Side-chain edits in a minibinder against a DUF6306 protein

The target is a DUF6306 domain-containing protein from Novosphingobium.

Target sequence: MTEKPASPVCYADEADDAYMGYAQRQEILDVLNALLEMERACSRIALASSQLEEAVGYGCLMLNIHEDAAHWCGMLGRHIQSLGGDPSPKTGSFFKKAMALAETLERLALFNHEQSRMVRKLEHLMPRIRDNALHRGLKAMTDKKRAAIEWSSEYLHEARKKPPSSK

Starting minibinder: MPEEEVEQLIRVYRRRLERALEAGEISEAQLEEFLREAEELLEEGEVADPVEVEEFLYDISQAFRRIVKQ

Modelled complex:
Amino acid sequence: MTEKPASPVCYADEADDAYMGYAQRQEILDVLNALLEMERACSRIALASSQLEEAVGYGCLMLNIHEDAAHWCGMLGRHIQSLGGDPSPKTGSFFKKAMALAETLERLALFNHEQSRMVRKLEHLMPRIRDNALHRGLKAMTDKKRAAIEWSSEYLHEARKKPPSSK
Amino acid sequence: MPEEEVEQLIRVYRRRLERALEAGEISEAQLEEFLREAEELLEEGEVADPVEVEEFLYDISQAFRRIVKQ
């Protein structure tokens, strides 16, 4: 039959979003939940790492990363709920992989690599986000992750100048 | 388990505050205030809920920062 209508507003909005290159609601929910699960893993890795290392600078870096990750988990969860989705309760599998590495610098390097992958995922998603509040949240998350990646990279660079047996 | 993570973070911050107290950088009242705020957060929240636990972890971190800035 016909018509069209006035299409239902929701249906018409989806067609316009696709034409303008915006992500569909279900795609946004899927990506946000994947980010949430990985960020929960990052939060737990950072907390556990802050207890395992005695160097004060490393512990401060890990607690800063943990604090940011906990903040982003809350932000992601709230936006998932606002879009009508259910925030995942799962911790991403990266937690076990990272904590299996006993060497502190090796774990930090792996962690930093995964943070860089998350930044690339955020950069791909952000131009496709129509909702200004969500876009601002993802931008803030991306900016803080870039800063943490840089801090971690500097820590790794300086730590590698000083062999373990060096005093 | 979410409760264990909250307790772990509180222990990390307590140790840092105890060392700051020994160094004369904070007072006993500041350490006691942190412990009281952490206890209140534990009592008011659903720290066992894996969806909500990160907000409580963040709140504990913010309590720590507020107290060390005094």

All structures and binding effects described here were predicted in silico rather than measured.

The first candidate carries E5F, E54Y and E55F, and it is expected to reduce affinity sharply. In the starting design, E5 on the binder's first helix forms a salt bridge with target R44. On the third helix, E54 lies against target R40, A70 and C73, and E55 pairs with R78. The candidate has no reliable bound structure. Three acids that face arginines have become bulky, neutral rings, so lost charge pairing is a plausible cause. The starting design remains the working design.

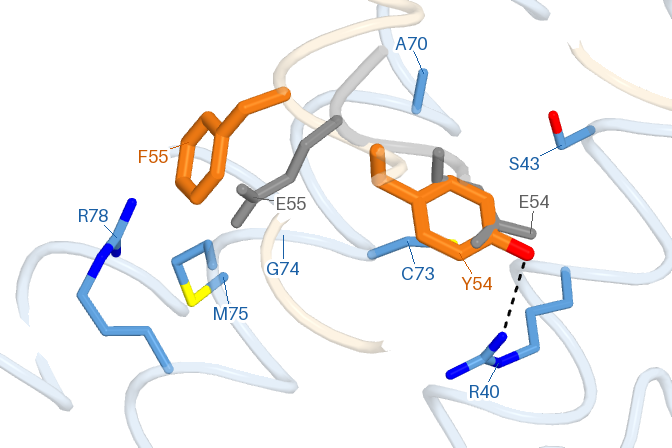
E54Y and E55F near target R40, C73 and R78, with old side chains in gray, new ones in orange and target residues in blue. Here and below, any dashes link polar atoms that lie close in one sampled model; the description keeps to bonds found in a majority of the models.

The second candidate, with E5K and Y58F, underperforms badly in silico. Lysine puts a positive charge where the binder had an acid paired with target R44. Phenylalanine keeps the ring that covers target E67, A70 and H71 but lacks its hydroxyl. The model cannot place this binder with confidence. Repulsion from R44 is the readier explanation, although Y58F may contribute.

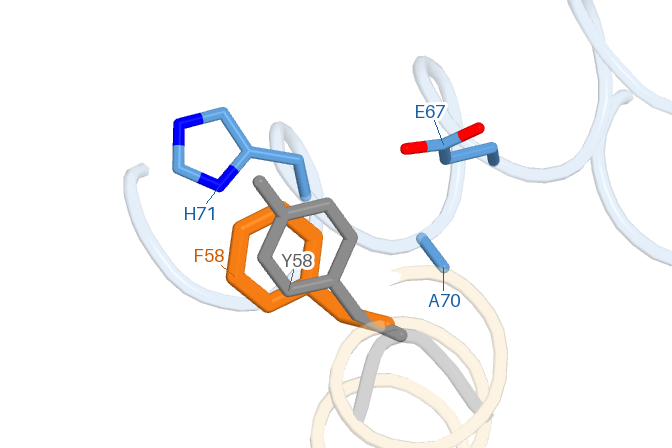
Y58F, overlaid on the earlier pose, beside target E67, A70 and H71.

Q8S, L57Y and R65H together make the third candidate far less likely to bind, by the model. Binder Q8 lies along target L47 and hydrogen bonds to Q51, L57 rests on H66, and R65 forms a salt bridge with E67. No trustworthy pose emerges. Serine may be too short for the first role, tyrosine too large for the second, and histidine too weakly charged for the third.

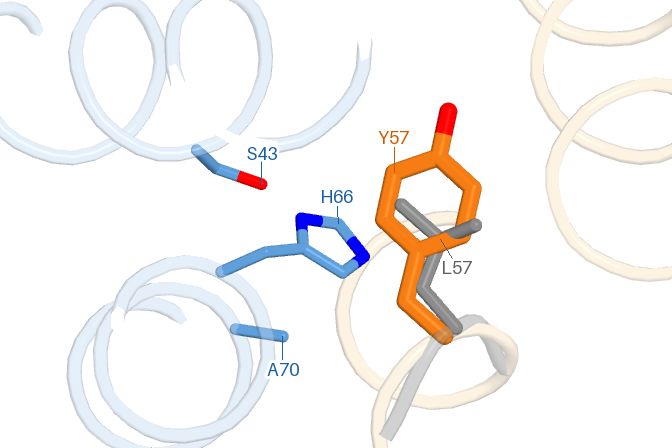
L57Y with target S43, H66 and A70.

The fourth candidate pairs Y13V with L57Y and also falls far behind in silico. Binder Y13, on the first helix, only grazes target L63, while L57 sits against H66. The binding mode is again uncertain. The recurrence of L57Y suggests that a large ring fits poorly there, but shrinking Y13 could also unsettle the binder's own fold.

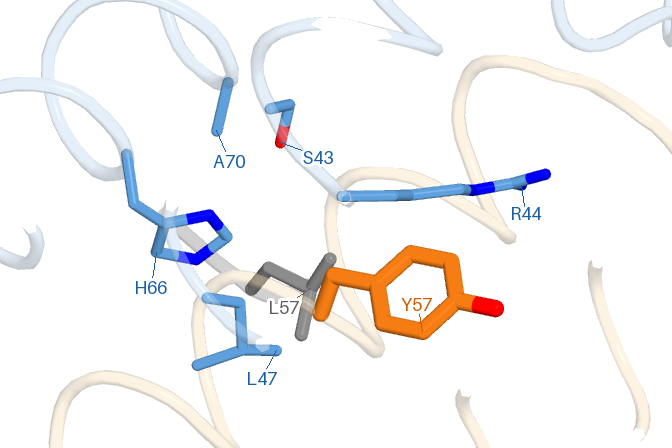
L57Y among target S43, R44, L47, H66 and A70.

With Q8S and L9M, the fifth candidate is expected to lose much of its affinity. Binder S8 makes no lasting contact, whereas glutamine reached target L47 and Q51. M9 keeps the leucine's contact with L47 but trades H66 for R44, and binder V12 comes away from target L63. The first helix appears to sit differently, covering less of the target's two leucines. None of the edits so far is kept.

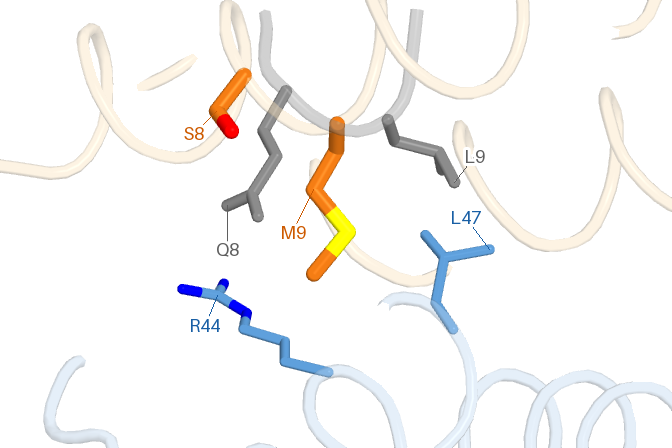
L9M and Q8S near target R44 and L47, with the old binder overlaid on the new pose.

The sixth candidate introduces M1S and E5D, and it outperforms the working design by a wide margin in silico. Binder D5 preserves the salt bridge with target R44 and now lies against L47, where glutamate lay along R44 itself. S1, at the binder's tip, just brushes R44, while methionine had no consistent contact. The shorter acid may hold the charge pair with less flexibility and let the helix settle closer, although these modest changes do not fully explain so large a gain. Both edits enter the working design, and neither can be credited alone.

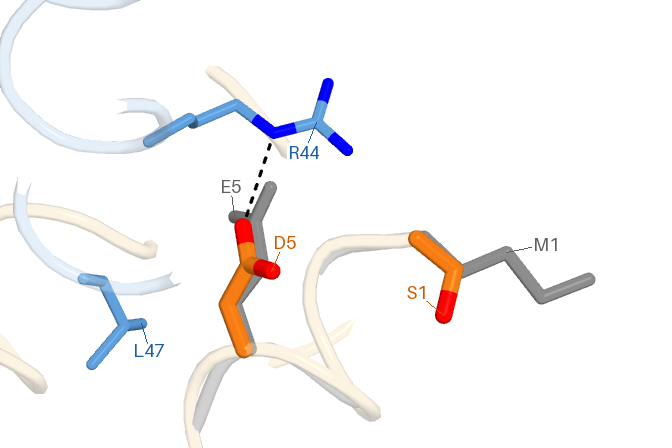
E5D and M1S beside target R44 and L47.

P2L and Q8L, in the seventh candidate, are expected to reduce affinity. Binder position 2 has no regular contact before or after. L8 still covers target L47 and Q51 but cannot make the hydrogen bond that Q8 now forms with the L47 backbone. Farther away, binder E54 exchanges a hydrogen bond to target S43 for a salt bridge with R40, and binder P50 loses both its backbone bond to R40 and its contact with P89. The new salt bridge evidently does not offset the other changes, and the edits are dropped.

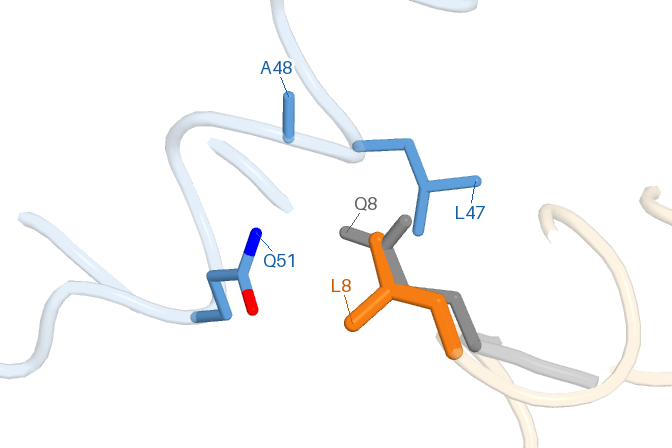
Q8L against target L47, A48 and Q51.

The eighth candidate combines Q8M, E54I and Y58Q and is much less likely to bind, by the model. No dependable complex is predicted. The edits remove the side chains that hydrogen bond to the target's L47 backbone and to S43, along with the ring lying over E67, A70 and H71. Isoleucine might suit target A70 and C73, but it offers nothing to the polar groups beside them.

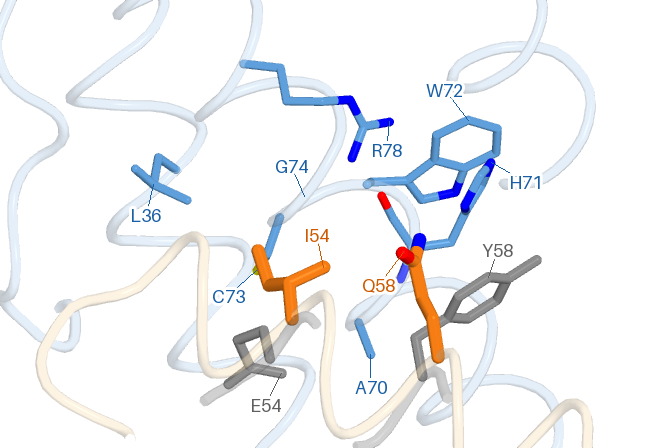
E54I and Y58Q, overlaid on the earlier pose, near target A70, H71, C73 and G74.

L57Q and Q62R make up the ninth candidate, which underperforms heavily in silico. In the working design, binder L57 touches target H66, and Q62, on the same helix, hydrogen bonds to E67. The candidate's placement is unresolved. Arginine might seem a natural partner for E67, but binder R65 already pairs with that acid, and another long, positive side chain may crowd the site.

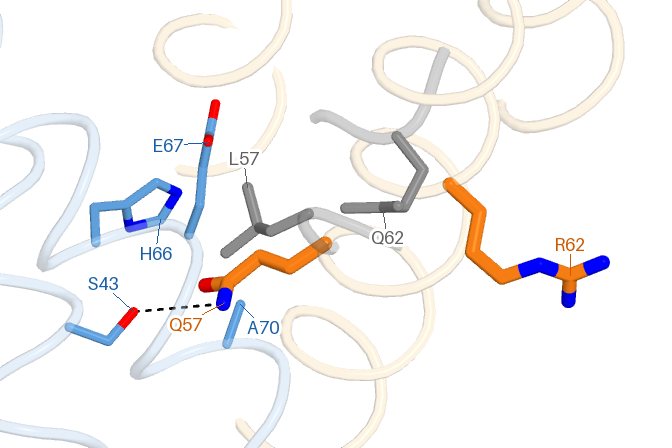
L57Q and Q62R near target S43, H66, E67 and A70.

The tenth candidate, bearing D5V, V51E and R65K, is expected to weaken affinity greatly. Valine cannot replace the binder's salt bridge with target R44. V51, in the loop before the binder's third helix, rests on target P87 and P89, a nonpolar surface ill suited to glutamate. Lysine keeps the charge facing E67 but has different reach and geometry. With no credible pose, the shares of the loss remain unknown.

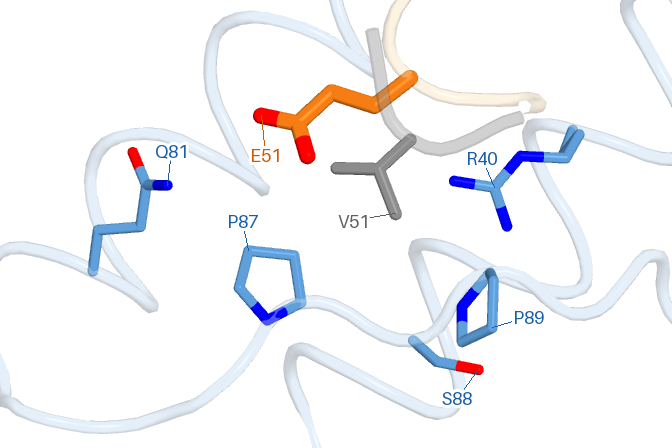
V51E, overlaid on the earlier pose, near target R40, P87 and P89.

For the eleventh candidate, V51L, Q62N and R65M make binding far less likely, by the model, which settles on no clear arrangement. Leucine keeps the binder's loop nonpolar but adds bulk against the target's prolines. The other edits both bear on target E67: asparagine shortens a hydrogen-bonding side chain, and methionine removes the salt bridge. Weakening both polar links to one acid could account for the result. The working design is still the sixth candidate.

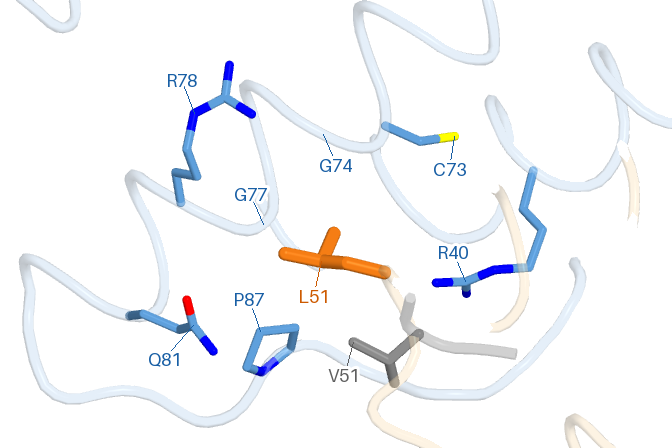
V51L near target R40, R78, Q81 and P87.

The twelfth candidate brings together Q8L, E54H and L57Q, and it is expected to enhance affinity. Binder H54 keeps the contacts with target A70 and C73, and in place of glutamate's hydrogen bond to S43 it both leans on R40 and hydrogen bonds to it. Q57 stays against target H66 and adds a hydrogen bond that leucine could not make. L8 covers L47 and Q51 without the backbone bond. Histidine and glutamine probably suit this partly polar surface because they combine close contact with hydrogen bonding.

All three edits join the working design. Q8L and L57Q each appeared earlier in a losing candidate, so the effect of an edit cannot be read from the fate of one combination.

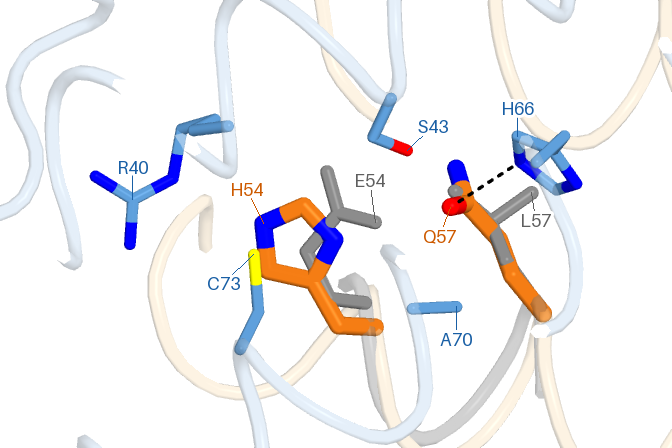
E54H and L57Q with target R40, S43, H66, A70 and C73.

The thirteenth candidate adds L8H and S61N and underperforms the new working design severely in silico. Binder L8 lies on target L47 and Q51, and the small S61, on the third helix, sits against E67. The model finds no convincing fit. A rigid, polar ring may cover L47 less well, and asparagine may need more room than serine.

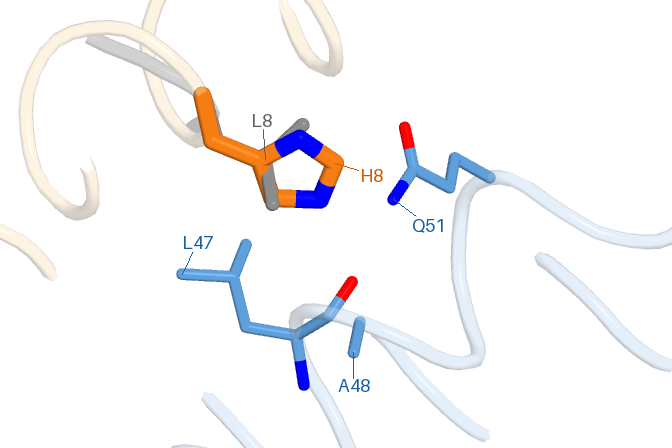
L8H, overlaid on the earlier pose, beside target L47, A48 and Q51.

A steep drop in affinity is expected from L9R and R16Q, the fourteenth candidate, whose pose is uncertain. Binder L9 nestles against target L47 and H66, where an arginine would probably bury a charge with no acidic partner. Binder R16 lies along target G59 and L63 without forming a salt bridge, so its length may be what glutamine fails to replace.

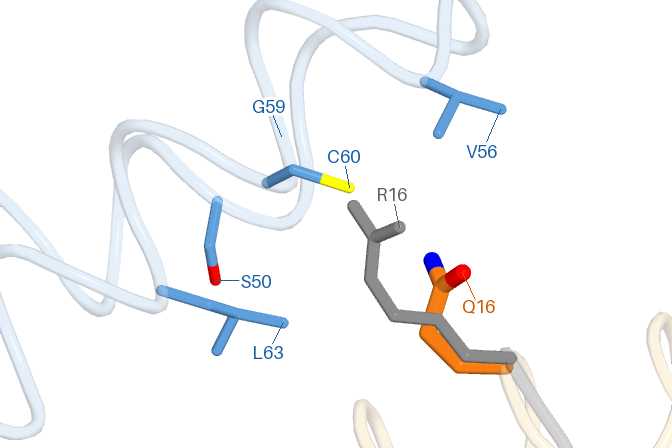
R16Q, overlaid on the earlier pose, near target G59, C60 and L63.

The fifteenth candidate carries V12H and Q62N, and by the model it is much less likely to bind. Binder V12 makes a compact hydrophobic contact with target L63, while Q62 now only skims E67. No secure pose is found. A larger, polar ring against L63 is the more obvious suspect, though Q62N has now featured in two large losses.

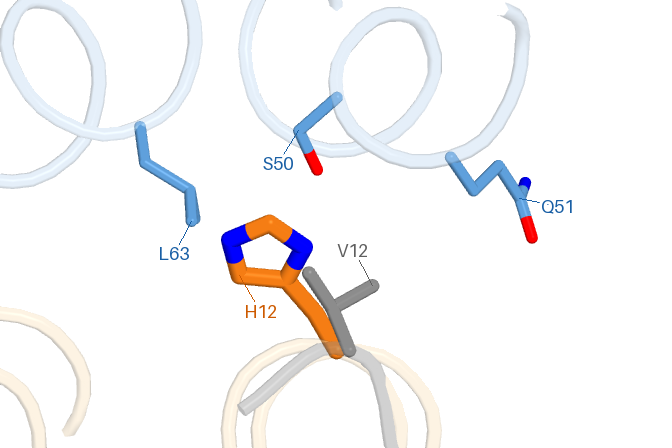
V12H, overlaid on the earlier pose, near target S50, Q51 and L63.

With L8M, Y58Q and S61H, the sixteenth candidate trails far behind in silico and cannot be positioned reliably. Methionine is a mild substitute for the binder leucine on target L47 and Q51. The other edits reshape the surface facing target E67, removing the ring that also covers H71 and putting a new ring where a small serine fitted. That exchange of bulk may spoil the fit of the third helix.

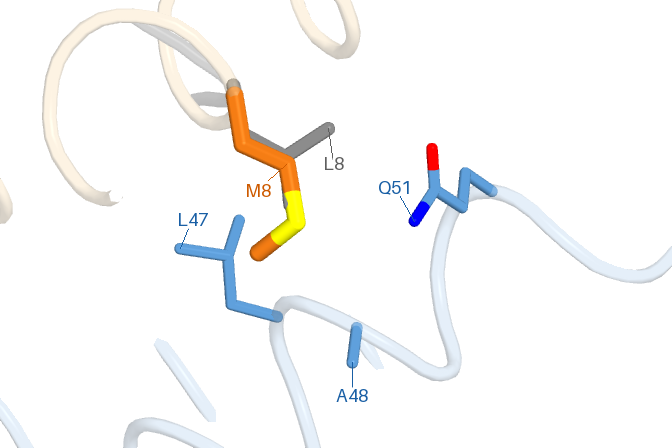
L8M, overlaid on the earlier pose, beside target L47, A48 and Q51.

Y13H and Y58M, in the seventeenth candidate, are expected to reduce affinity. Binder H13 touches target L63, as the tyrosine does in the working design. M58 keeps target H71 and picks up A70 but leaves E67. Nearby, binder H54 gains target G74 while losing its contact and hydrogen bond with R40, and binder E55 loses its salt bridge with R78. The tyrosine at 58 may therefore help hold its neighbors in register, though Y13H could share responsibility. Neither edit is kept.

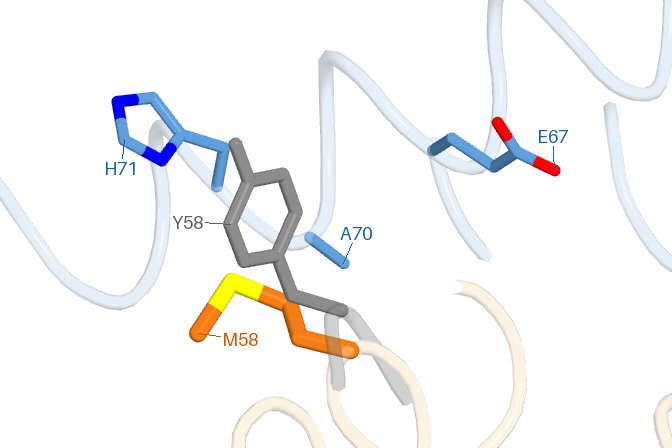
Y58M against target E67, A70 and H71.

The best design overall is the twelfth candidate, which carries M1S, E5D, Q8L, E54H and L57Q. It far outperforms the starting design in silico, and its interface is predicted with confidence.

Final sequence: SPEEDVELLIRVYRRRLERALEAGEISEAQLEEFLREAEELLEEGEVADPVEVHEFQYDISQAFRRIVKQ

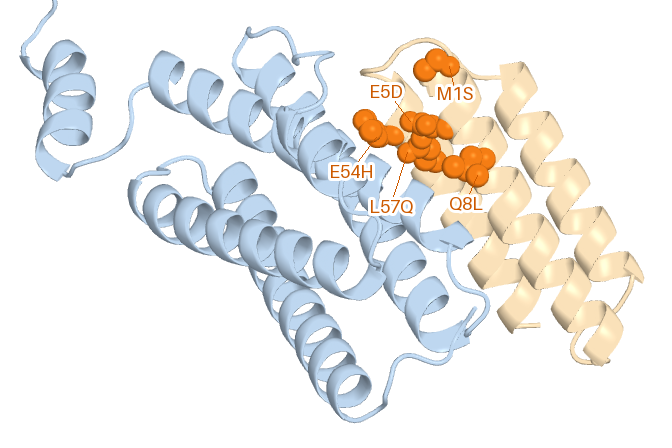
The whole final complex, with the target in pale blue, the binder in pale orange and the side chains that differ from the start as orange spheres.

Against this target, the predictions favor two helices and a short stretch of loop that combine nonpolar contact with well-placed polar groups. On the binder's first helix, they favor an acid at position 5 for target R44, with aspartate in the best design. L8, L9, V12, Y13 and the long R16 cover the patch around target L47 and L63. In the loop, P50 offers its backbone to target R40, and with the compact V51 it meets the target's prolines.

On the third helix, the favored side chains both fit closely and hydrogen bond: histidine at 54 for target R40 and glutamine at 57 for H66. They are supported by an acid at 55 for target R78, tyrosine at 58 over E67 and H71, a small residue at 61, and arginine at 65 paired with E67.

The predictions disfavor removing or reversing the salt-bridging charges, putting charged or bulky polar groups at 9, 12 or 51, shrinking 8 to serine, enlarging 57 to tyrosine, and replacing Y58 or Q62. Every candidate changed several residues at once, so these preferences are inferences from combinations.